# Tuning a minibinder against a bacterial type I site-specific deoxyribonuclease

Target sequence: MPTYTEQKFEDHIEQELNQSGYQSLLSTDYDASRCLIKPEVIQFIQTTQQKELDKLSLQYGNQTHDKLIHRIHNQISSRGLLDVLRDGVKDRGCTFQLTYFQPSSGLNPEHQQLYSSNRFCLIRQLKYSTQNQKSLDMVLFLNGLPLATMELKKFHYWSECGGCRKTI

Starting binder, 68 residues: MKRRSDDEARIRIFVVDDDDNVLFEIIIKFRYFSDNPLLDEEIEKIYNALKKAFEKNGKRVKIEDEFI

Co-folded model of the target and the binder:
């Protein structure tokens, strides 16, 4: 009968991250086939780059969001996410930035607005495998893209010693 | 497509009791690390959130940075 559980810690961690600006989402919001949160990716592009999205829409019509998400996934798979975050994604002559980094000075209000448009989200207990019981306790996202994973593990003193006898 | 050596990093955090016995470890994996100022700020937020969460329950945290 523990005085303390992993769920209780996850609740408190989530609460503190919410107070720091992270929005909690449900695992059903996650697109496992593309490893992203589609509404968050699209919302960021709409908020910061609607004119570029309108140009792409002239070519894809009502399939624009799905085609762009497919393109983003493929680019991340081939270039890695860091390269994509730095240089953006090109599709049909359009270029989309998936994040805006903090400007080197606070003197340009337009750059500050773009930077402040970044959204951070979290999802608890994200299952990612059908072959075992593993899940990620918490995954953090930047504009719908996975930024960090967190696993909470009970410390087993015996395991760390590799079989050495020690009193806890 | 070549990732830099510090594009993946791991932070291990130990939660301890009043006698410094380790109760839990938390492993945080970051894929976009080191020369990304946005990531550095977020790492600090995560650490502070963990610290506050455990301190509200009478536990302390110790950070041990670990590079793979």
């Amino acid at each position: 009968m523990p005085t303390y559980t992993e769920q209780k810690f996850e609740d408190h961690i989530e609460q503190e991250l919410n107070q720091s600006g992270y929005q909690s989402l449900l695992s059903t919001d996650y697109d496992a086939s593309r490893c992203l949160i589609k509404p968050e990716v699209i919302q960021f592009i709409q908020t910061t780059q609607q004119k570029e999205l309108d140009k792409l829409s002239l070519q894809y019509g009502n399939q624009t969001h799905d085609k762009l998400i497919h393109r983003i996934h493929n680019q991340i798979s081939s270039r890695g996410l860091l390269d994509v975050l730095r240089d953006g994604v090109k599709d049909r002559g359009c270029t989309f930035q998936l994040t805006y980094f903090q400007p080197s000075s606070g003197l340009n209000p337009e750059h500050q607005q773009l930077y402040s448009s970044n959204r951070f989200c979290l999802i608890r207990q994200l299952k990612y495998s059908t072959q075992n019981q593993k899940s990620l306790d918490m995954v953090l996202f930047l504009n719908g893209l996975p930024l960090a994973t967190m696993e909470l593990k009970k410390f087993h003193y015996w395991s760390e010693c590799g079989g050495c006898r020690k009193t806890i | 497509m070549k990732r830099r050596s510090d594009d993946e990093a791991r932070i291990r955090i130990f939660v301890v009791d009043d006698d410094d016995n380790v109760l839990f470890e938390i492993i945080i994996k970051f894929r976009y690390f080191s020369d990304n100022p946005l990531l550095d700020e977020e790492i600090e937020k995560i650490y502070n959130a963990l610290k506050k969460a455990f301190e509200k329950n009478g536990k302390r945290v110790k950070i041990e940075d670990e590079f793979i």

The target is a bacterial type I site-specific deoxyribonuclease, possibly just one domain of it. The binder's second strand pairs with the target's backbone from Thr149 to Phe155. Its helix lies across the target's helical face around Phe9, His12, Ile13 and Glu16, and reaches over to Tyr22, Tyr115 and Phe120.

All structures and binding effects here come from computation, not measurement. Each variant is compared with the parent sequence, meaning the best design up to that point.

## 1. I28D

With I28D in place, the binder is predicted to underperform the parent sequence. Binder Ile28 sits in the pairing strand and rests against target Met150. With Asp there, the model cannot place the binder reliably, so there are no new contacts to read. A likely reason is that a carboxylate is costly to strip of water beside a greasy methionine, and Asp is also a poor strand former.

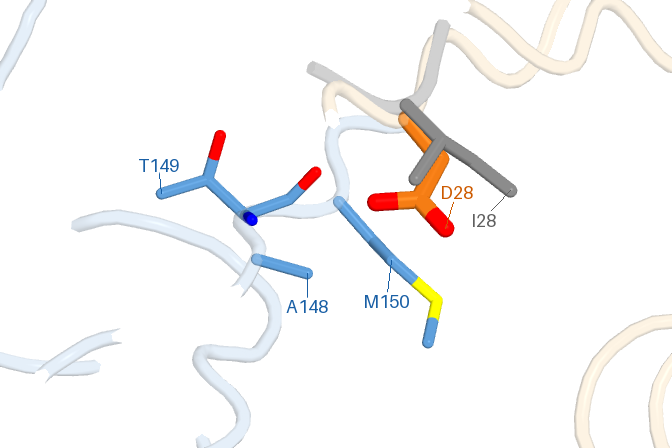
The I28D change near target Ala148, Thr149 and Met150, with the old side chain gray, the new one orange and target residues blue. Throughout, dashed lines are the polar contacts of just the one model drawn; some don't hold up in repeat predictions, and the text doesn't count them.

## 2. E42M

Next is E42M, and the resulting binder is predicted to hold the target about as tightly as the parent. Glu42, in the binder's helix, hydrogen-bonds to target Tyr22 and lies against Phe120 and Leu147. Met gives up the hydrogen bond and settles among target Leu140, Leu147 and Ala148, while some contacts shift elsewhere. The hydrophobic gain may roughly cancel the polar loss.

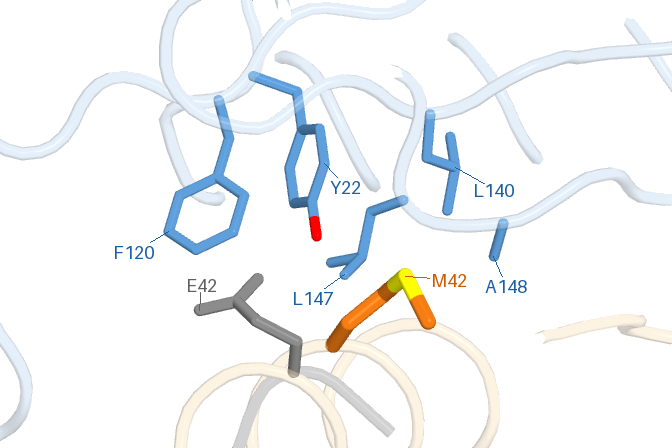
E42M with target Tyr22, Phe120, Leu140, Leu147 and Ala148.

## 3. K56E

Within the binder, the K56E change does little to predicted affinity. Lys56, late in the helix, forms a salt bridge with target Glu16, and Glu replaces it with two neighboring negative charges. Since even a reversal is tolerated, I infer that this pair contributes little, perhaps because water screens it.

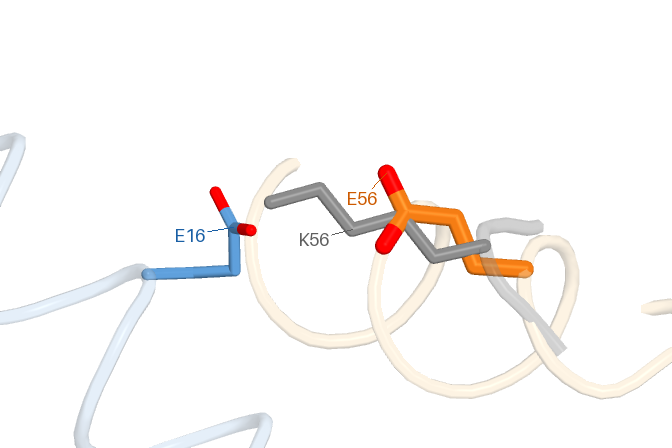
K56E beside target Glu16.

## 4. K56H

What happens to modelled binding with K56H is that it stays about level. His also gives up the salt bridge to target Glu16 and only grazes target His12. Together with the Glu result, this suggests that binder position 56 does not need a positive charge.

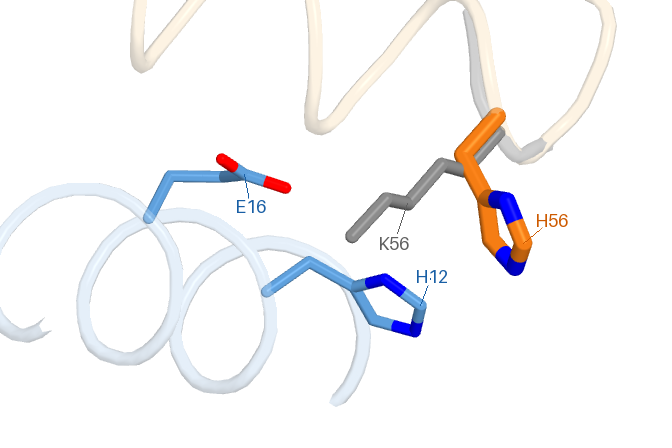
K56H with target His12 and Glu16.

## 5. D7E

The way I see it, D7E is a non-event for predicted binding. Binder position 7 is in a loop, and neither Asp nor Glu keeps a steady contact with the target in this comparison. The change preserves the charge and adds one methylene, so there is little for the interface to notice.

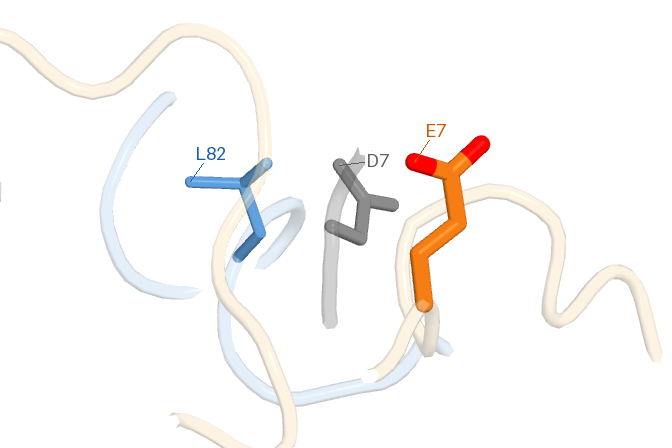
D7E and target Leu82.

## 6. M1W/E41Y

With M1W/E41Y in place, the binder roughly matches the parent in predicted binding. Neither Met nor Trp at the binder's N-terminus has a lasting target contact. In the helix, Glu41 hydrogen-bonds to target Tyr115, whereas Tyr41 only brushes Gln102 and Tyr115. That hydrogen bond looks dispensable, although the separate effects of the two changes are unknown.

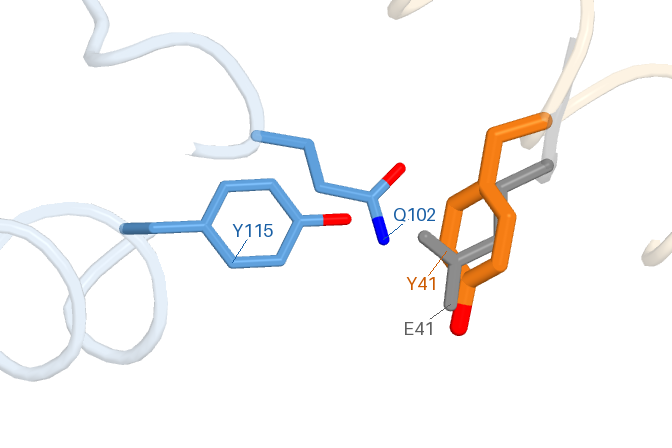
E41Y with target Gln102 and Tyr115.

## 7. K59V

Here the change is K59V, and the binder is expected to be about as tight as the parent. Lys59, in the loop after the binder's helix, has no consistent partner on the target. Val makes a glancing contact with target Phe9, probably burying too little surface to matter.

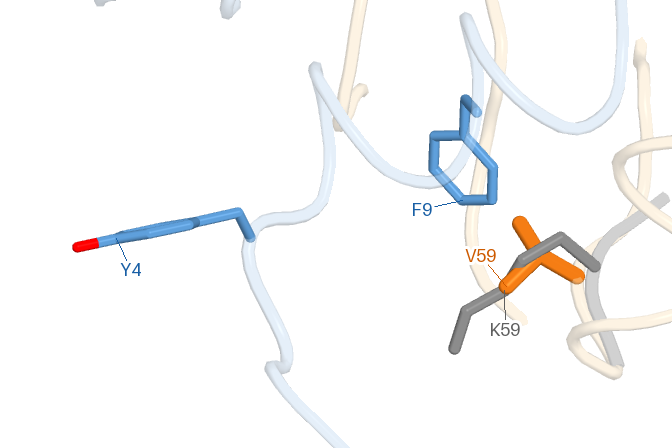
K59V with target Tyr4 and Phe9.

## 8. I27A/I46E

The I27A/I46E changes sharply decrease the binder's predicted affinity. In the parent, strand residue Ile27 makes a backbone hydrogen bond with target Glu151, and helix residue Ile46 leans on target Leu140. The variant has no trustworthy bound arrangement.

Ala keeps the backbone groups needed for pairing but favors strands less, while Glu brings a charge to a hydrophobic patch. Either or both could be responsible.

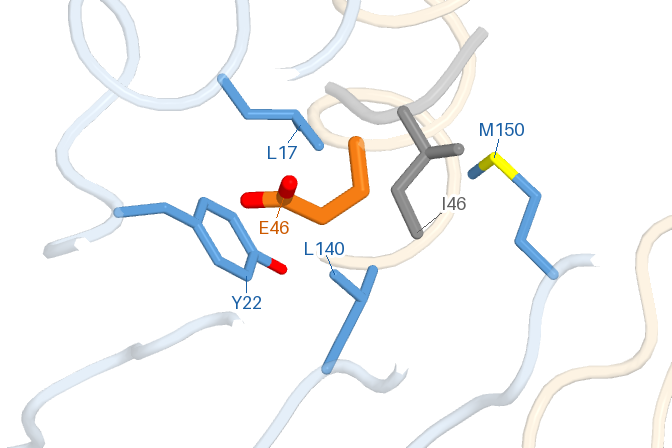
I46E, with the variant laid onto the earlier design's pose, near target Leu17, Tyr22, Leu140 and Met150.

## 9. L50Y

With L50Y, computed binding stays put. Binder Leu50 reaches from the helix to target Ile13 and Met150, and Tyr keeps both partners. Other contacts drop away, including binder Ile26 with target Met150. The spot seems able to accommodate a ring without rewarding the extra bulk.

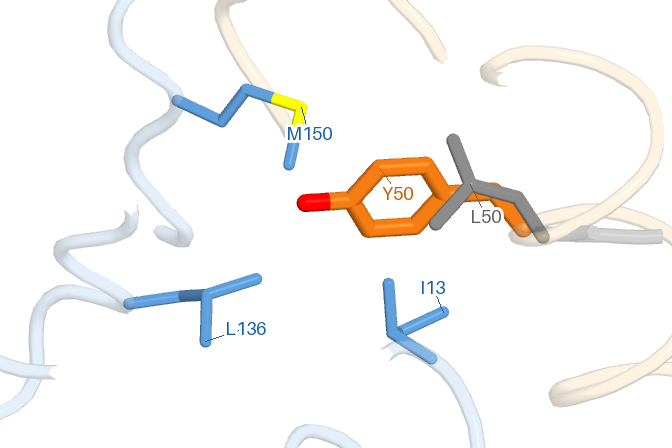
L50Y with target Ile13, Leu136 and Met150.

## 10. E42Q

I read E42Q as a gain for predicted binding. Like Glu, binder Gln42 hydrogen-bonds to target Tyr22 and touches Phe120. It also rests against Tyr22, and no longer contacts Leu147.

My inference is that this largely nonpolar spot prefers a neutral side chain that can still hydrogen-bond. Met removed the charge but lost the bond and came out even, whereas Gln removes the charge and keeps the bond. E42Q is carried forward into the parent sequence.

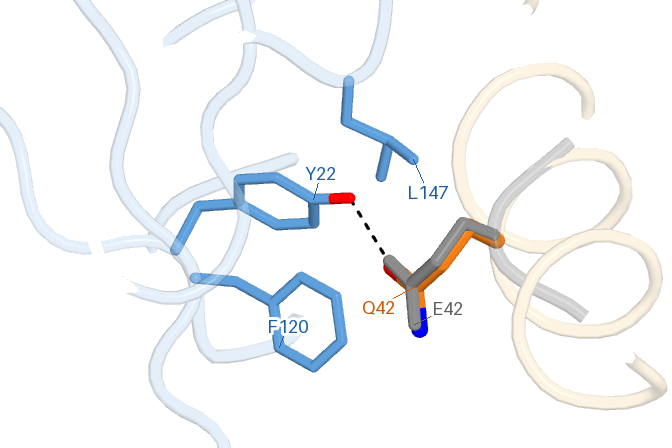
E42Q with target Tyr22, Phe120 and Leu147.

## 11. I26A

Carrying I26A, the binder is predicted to perform about as well as its new parent. Binder Ile26, in the pairing strand, touches target Met150 and Leu152, while Ala reaches only Leu152. The start of the strand also rearranges: binder Leu23 loses its backbone bond to target Phe155, and binder Ile27 picks up target Lys153. Such adjustments may offset the smaller side chain, but Ile stays in the parent.

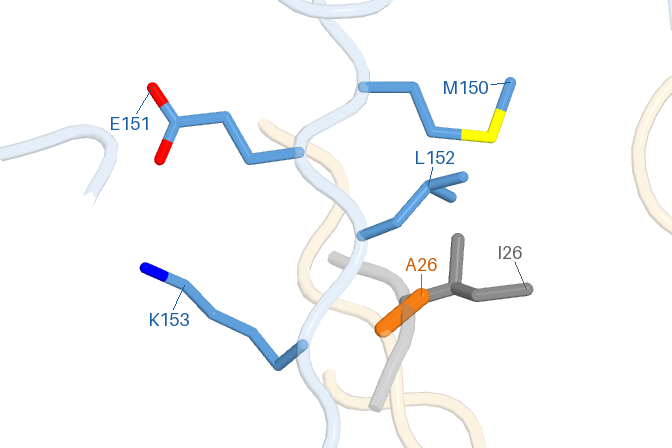
I26A with target Met150, Glu151, Leu152 and Lys153.

## 12. L38K

The change under evaluation is L38K, and it gives a looser predicted binder than the parent. Leu38, near the start of the binder's helix, nestles against target Tyr115, Phe120 and Leu142. Lys retains the aromatic neighbors but loses Leu142. Its flexible chain probably fills the patch less well than branched Leu, and its charged tip is a poor match for these surroundings.

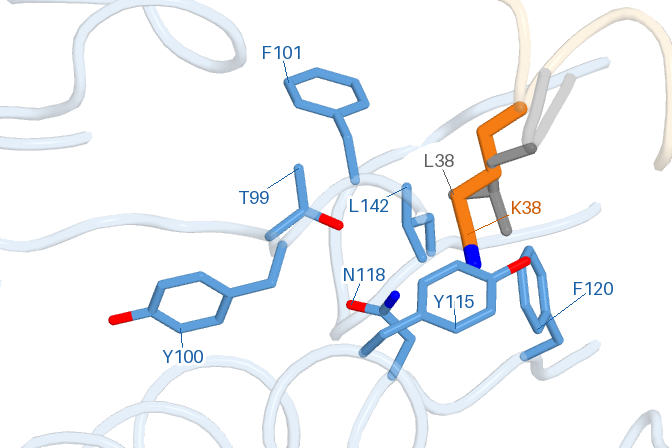
L38K among target residues including Phe101, Tyr115, Phe120 and Leu142.

## 13. I46M

Within the binder, the I46M change lowers predicted affinity. Binder Ile46 contacts target Leu140, and Met extends that to Ala148 and Met150, while binder Phe54 loses touch with target Ile13. The contacts alone do not explain the drop. Possibly the longer, floppier side chain fits less well than compact Ile, so touching more residues need not mean a better fit.

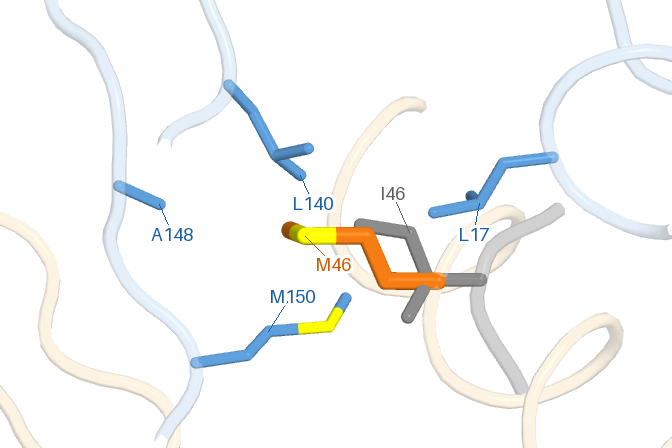
I46M with target Leu17, Leu140, Ala148 and Met150.

## 14. F24Y

What happens to predicted binding with F24Y is that it goes up. Binder Phe24, early in the pairing strand, lies against target Tyr4, Phe9, Leu152 and Lys154. Tyr trades Tyr4 for Lys153 and keeps the rest.

No new hydrogen bond appears, so the reason is uncertain. A ring with a polar tip may suit a site bordered by both hydrophobic residues and lysines. F24Y joins E42Q in the parent sequence.

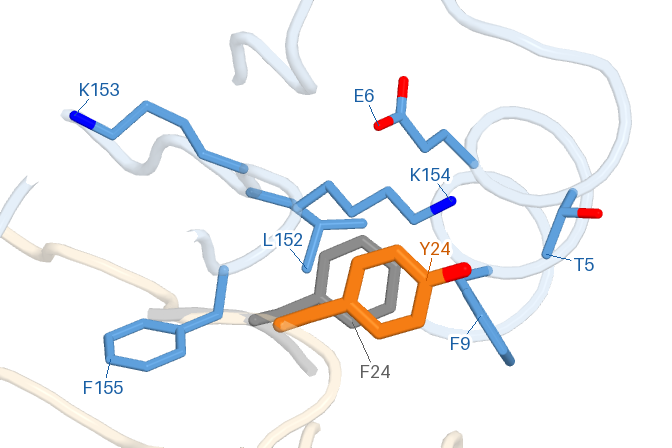
F24Y among target residues including Phe9, Leu152, Lys153 and Lys154.

## 15. F30I/N57E

As I see it, F30I/N57E is a gain for modelled binding. In the binder's strand, Phe30 touches target Ala148, and Ile reaches Leu147 as well. Neighboring binder Arg31 gains contacts with target Leu82 and Leu147.

At the end of the helix, binder Asn57 hydrogen-bonds to target Lys8 and His12 and touches Phe9. Glu lies against the same residues, keeps the His12 bond and forms a salt bridge with Lys8. Better strand packing and charge pairing are both plausible explanations, and this variant cannot separate them. Both changes are carried forward.

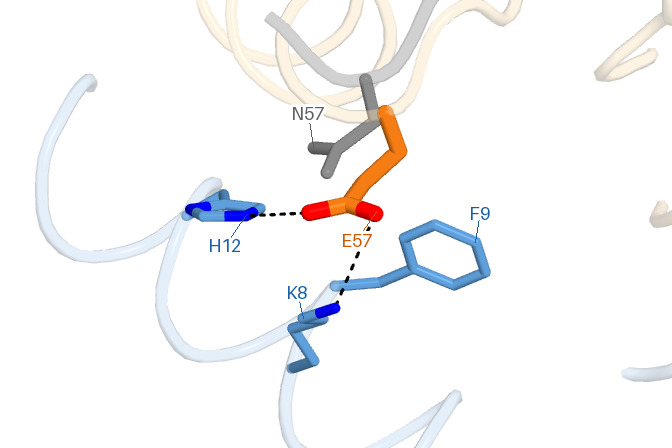
N57E with target Lys8, Phe9 and His12.

## 16. I26A/I28W

With I26A/I28W in place, the binder falls far below the parent in predicted binding. Binder Ala26 loses target Met150 and only skims Glu151 and Leu152. Trp28 spreads beyond Ile's partner, Met150, to target Met138, Leu140, Ala148 and Thr149. Meanwhile, binder Tyr24 loses target Leu152 and Lys153.

I26A alone was tolerated in an earlier parent, so I suspect the bulky indole pushes the strand out of its fit. However, I28W is never tested alone, and the combination could be the problem.

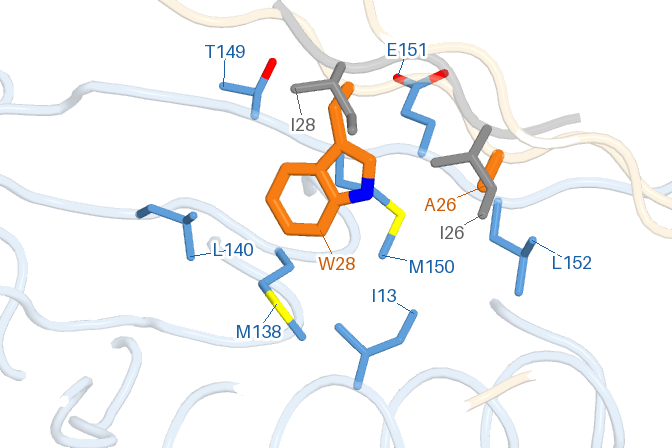
I26A/I28W among target residues including Met138, Leu140, Met150 and Leu152.

## 17. K29D

With K29D under evaluation, the resulting binder is predicted to be about as tight as the parent. Binder Lys29 pairs with target Thr149 through a backbone hydrogen bond, and Asp preserves it, although nearby contacts such as binder Ile30 with target Leu147 are lost. The charge reversal is probably tolerated because this position works through its main chain. Lys stays.

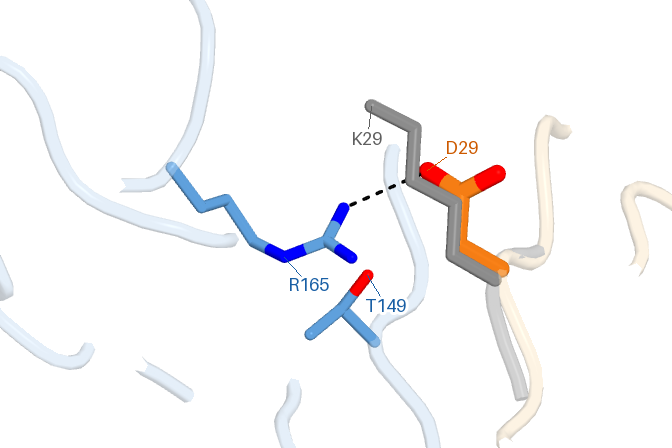
K29D with target Thr149 and Arg165.

## The resulting design

The best design overall carries F24Y/F30I/E42Q/N57E. It is predicted to bind far better than the starting binder, and its modelled interface is a confident one.

Final sequence: MKRRSDDEARIRIFVVDDDDNVLYEIIIKIRYFSDNPLLDEQIEKIYNALKKAFEKEGKRVKIEDEFI

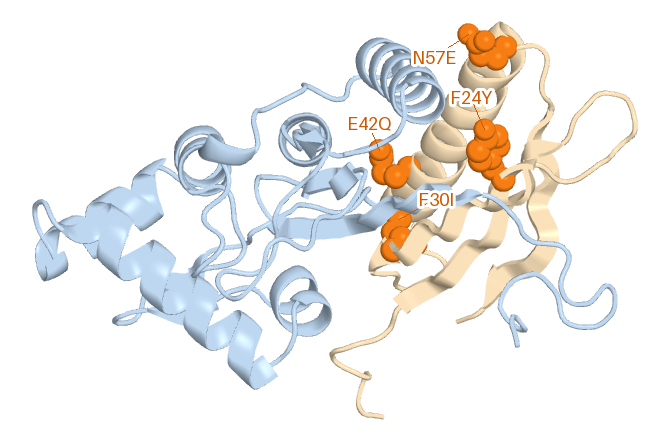
The whole final complex, with the target pale blue, the binder pale orange and the side chains that differ from the start as orange spheres.

## What this target wants from a binder

The predictions favor a strand that pairs with the target's backbone from Leu147 to Phe155, using binder positions 23, 25, 27, 29 and 31. Between these, they favor Tyr24 against target Phe9, Leu152 and the adjoining lysines, and a medium-sized hydrophobe, Ile28, against target Met150.

Along the binder's helix, they favor branched hydrophobes at positions 38 and 46, with Leu38 by target Tyr115 and Phe120 and Ile46 on target Leu140. Position 42 does best with neutral, hydrogen-bonding Gln facing target Tyr22. Binder Ile30 by target Leu147 and binder Glu57 by target Lys8 are favored as a pair.

The models argue against Asp at binder position 28, Lys at 38 and Met at 46, and strongly against the combinations I27A/I46E and I26A/I28W. Binder positions 7, 26, 29, 50, 56 and 59 tolerate the single changes tried, without a predicted gain. Overall, the predictions favor keeping charge and excess bulk out of the hydrophobic center and matching the polar groups around it.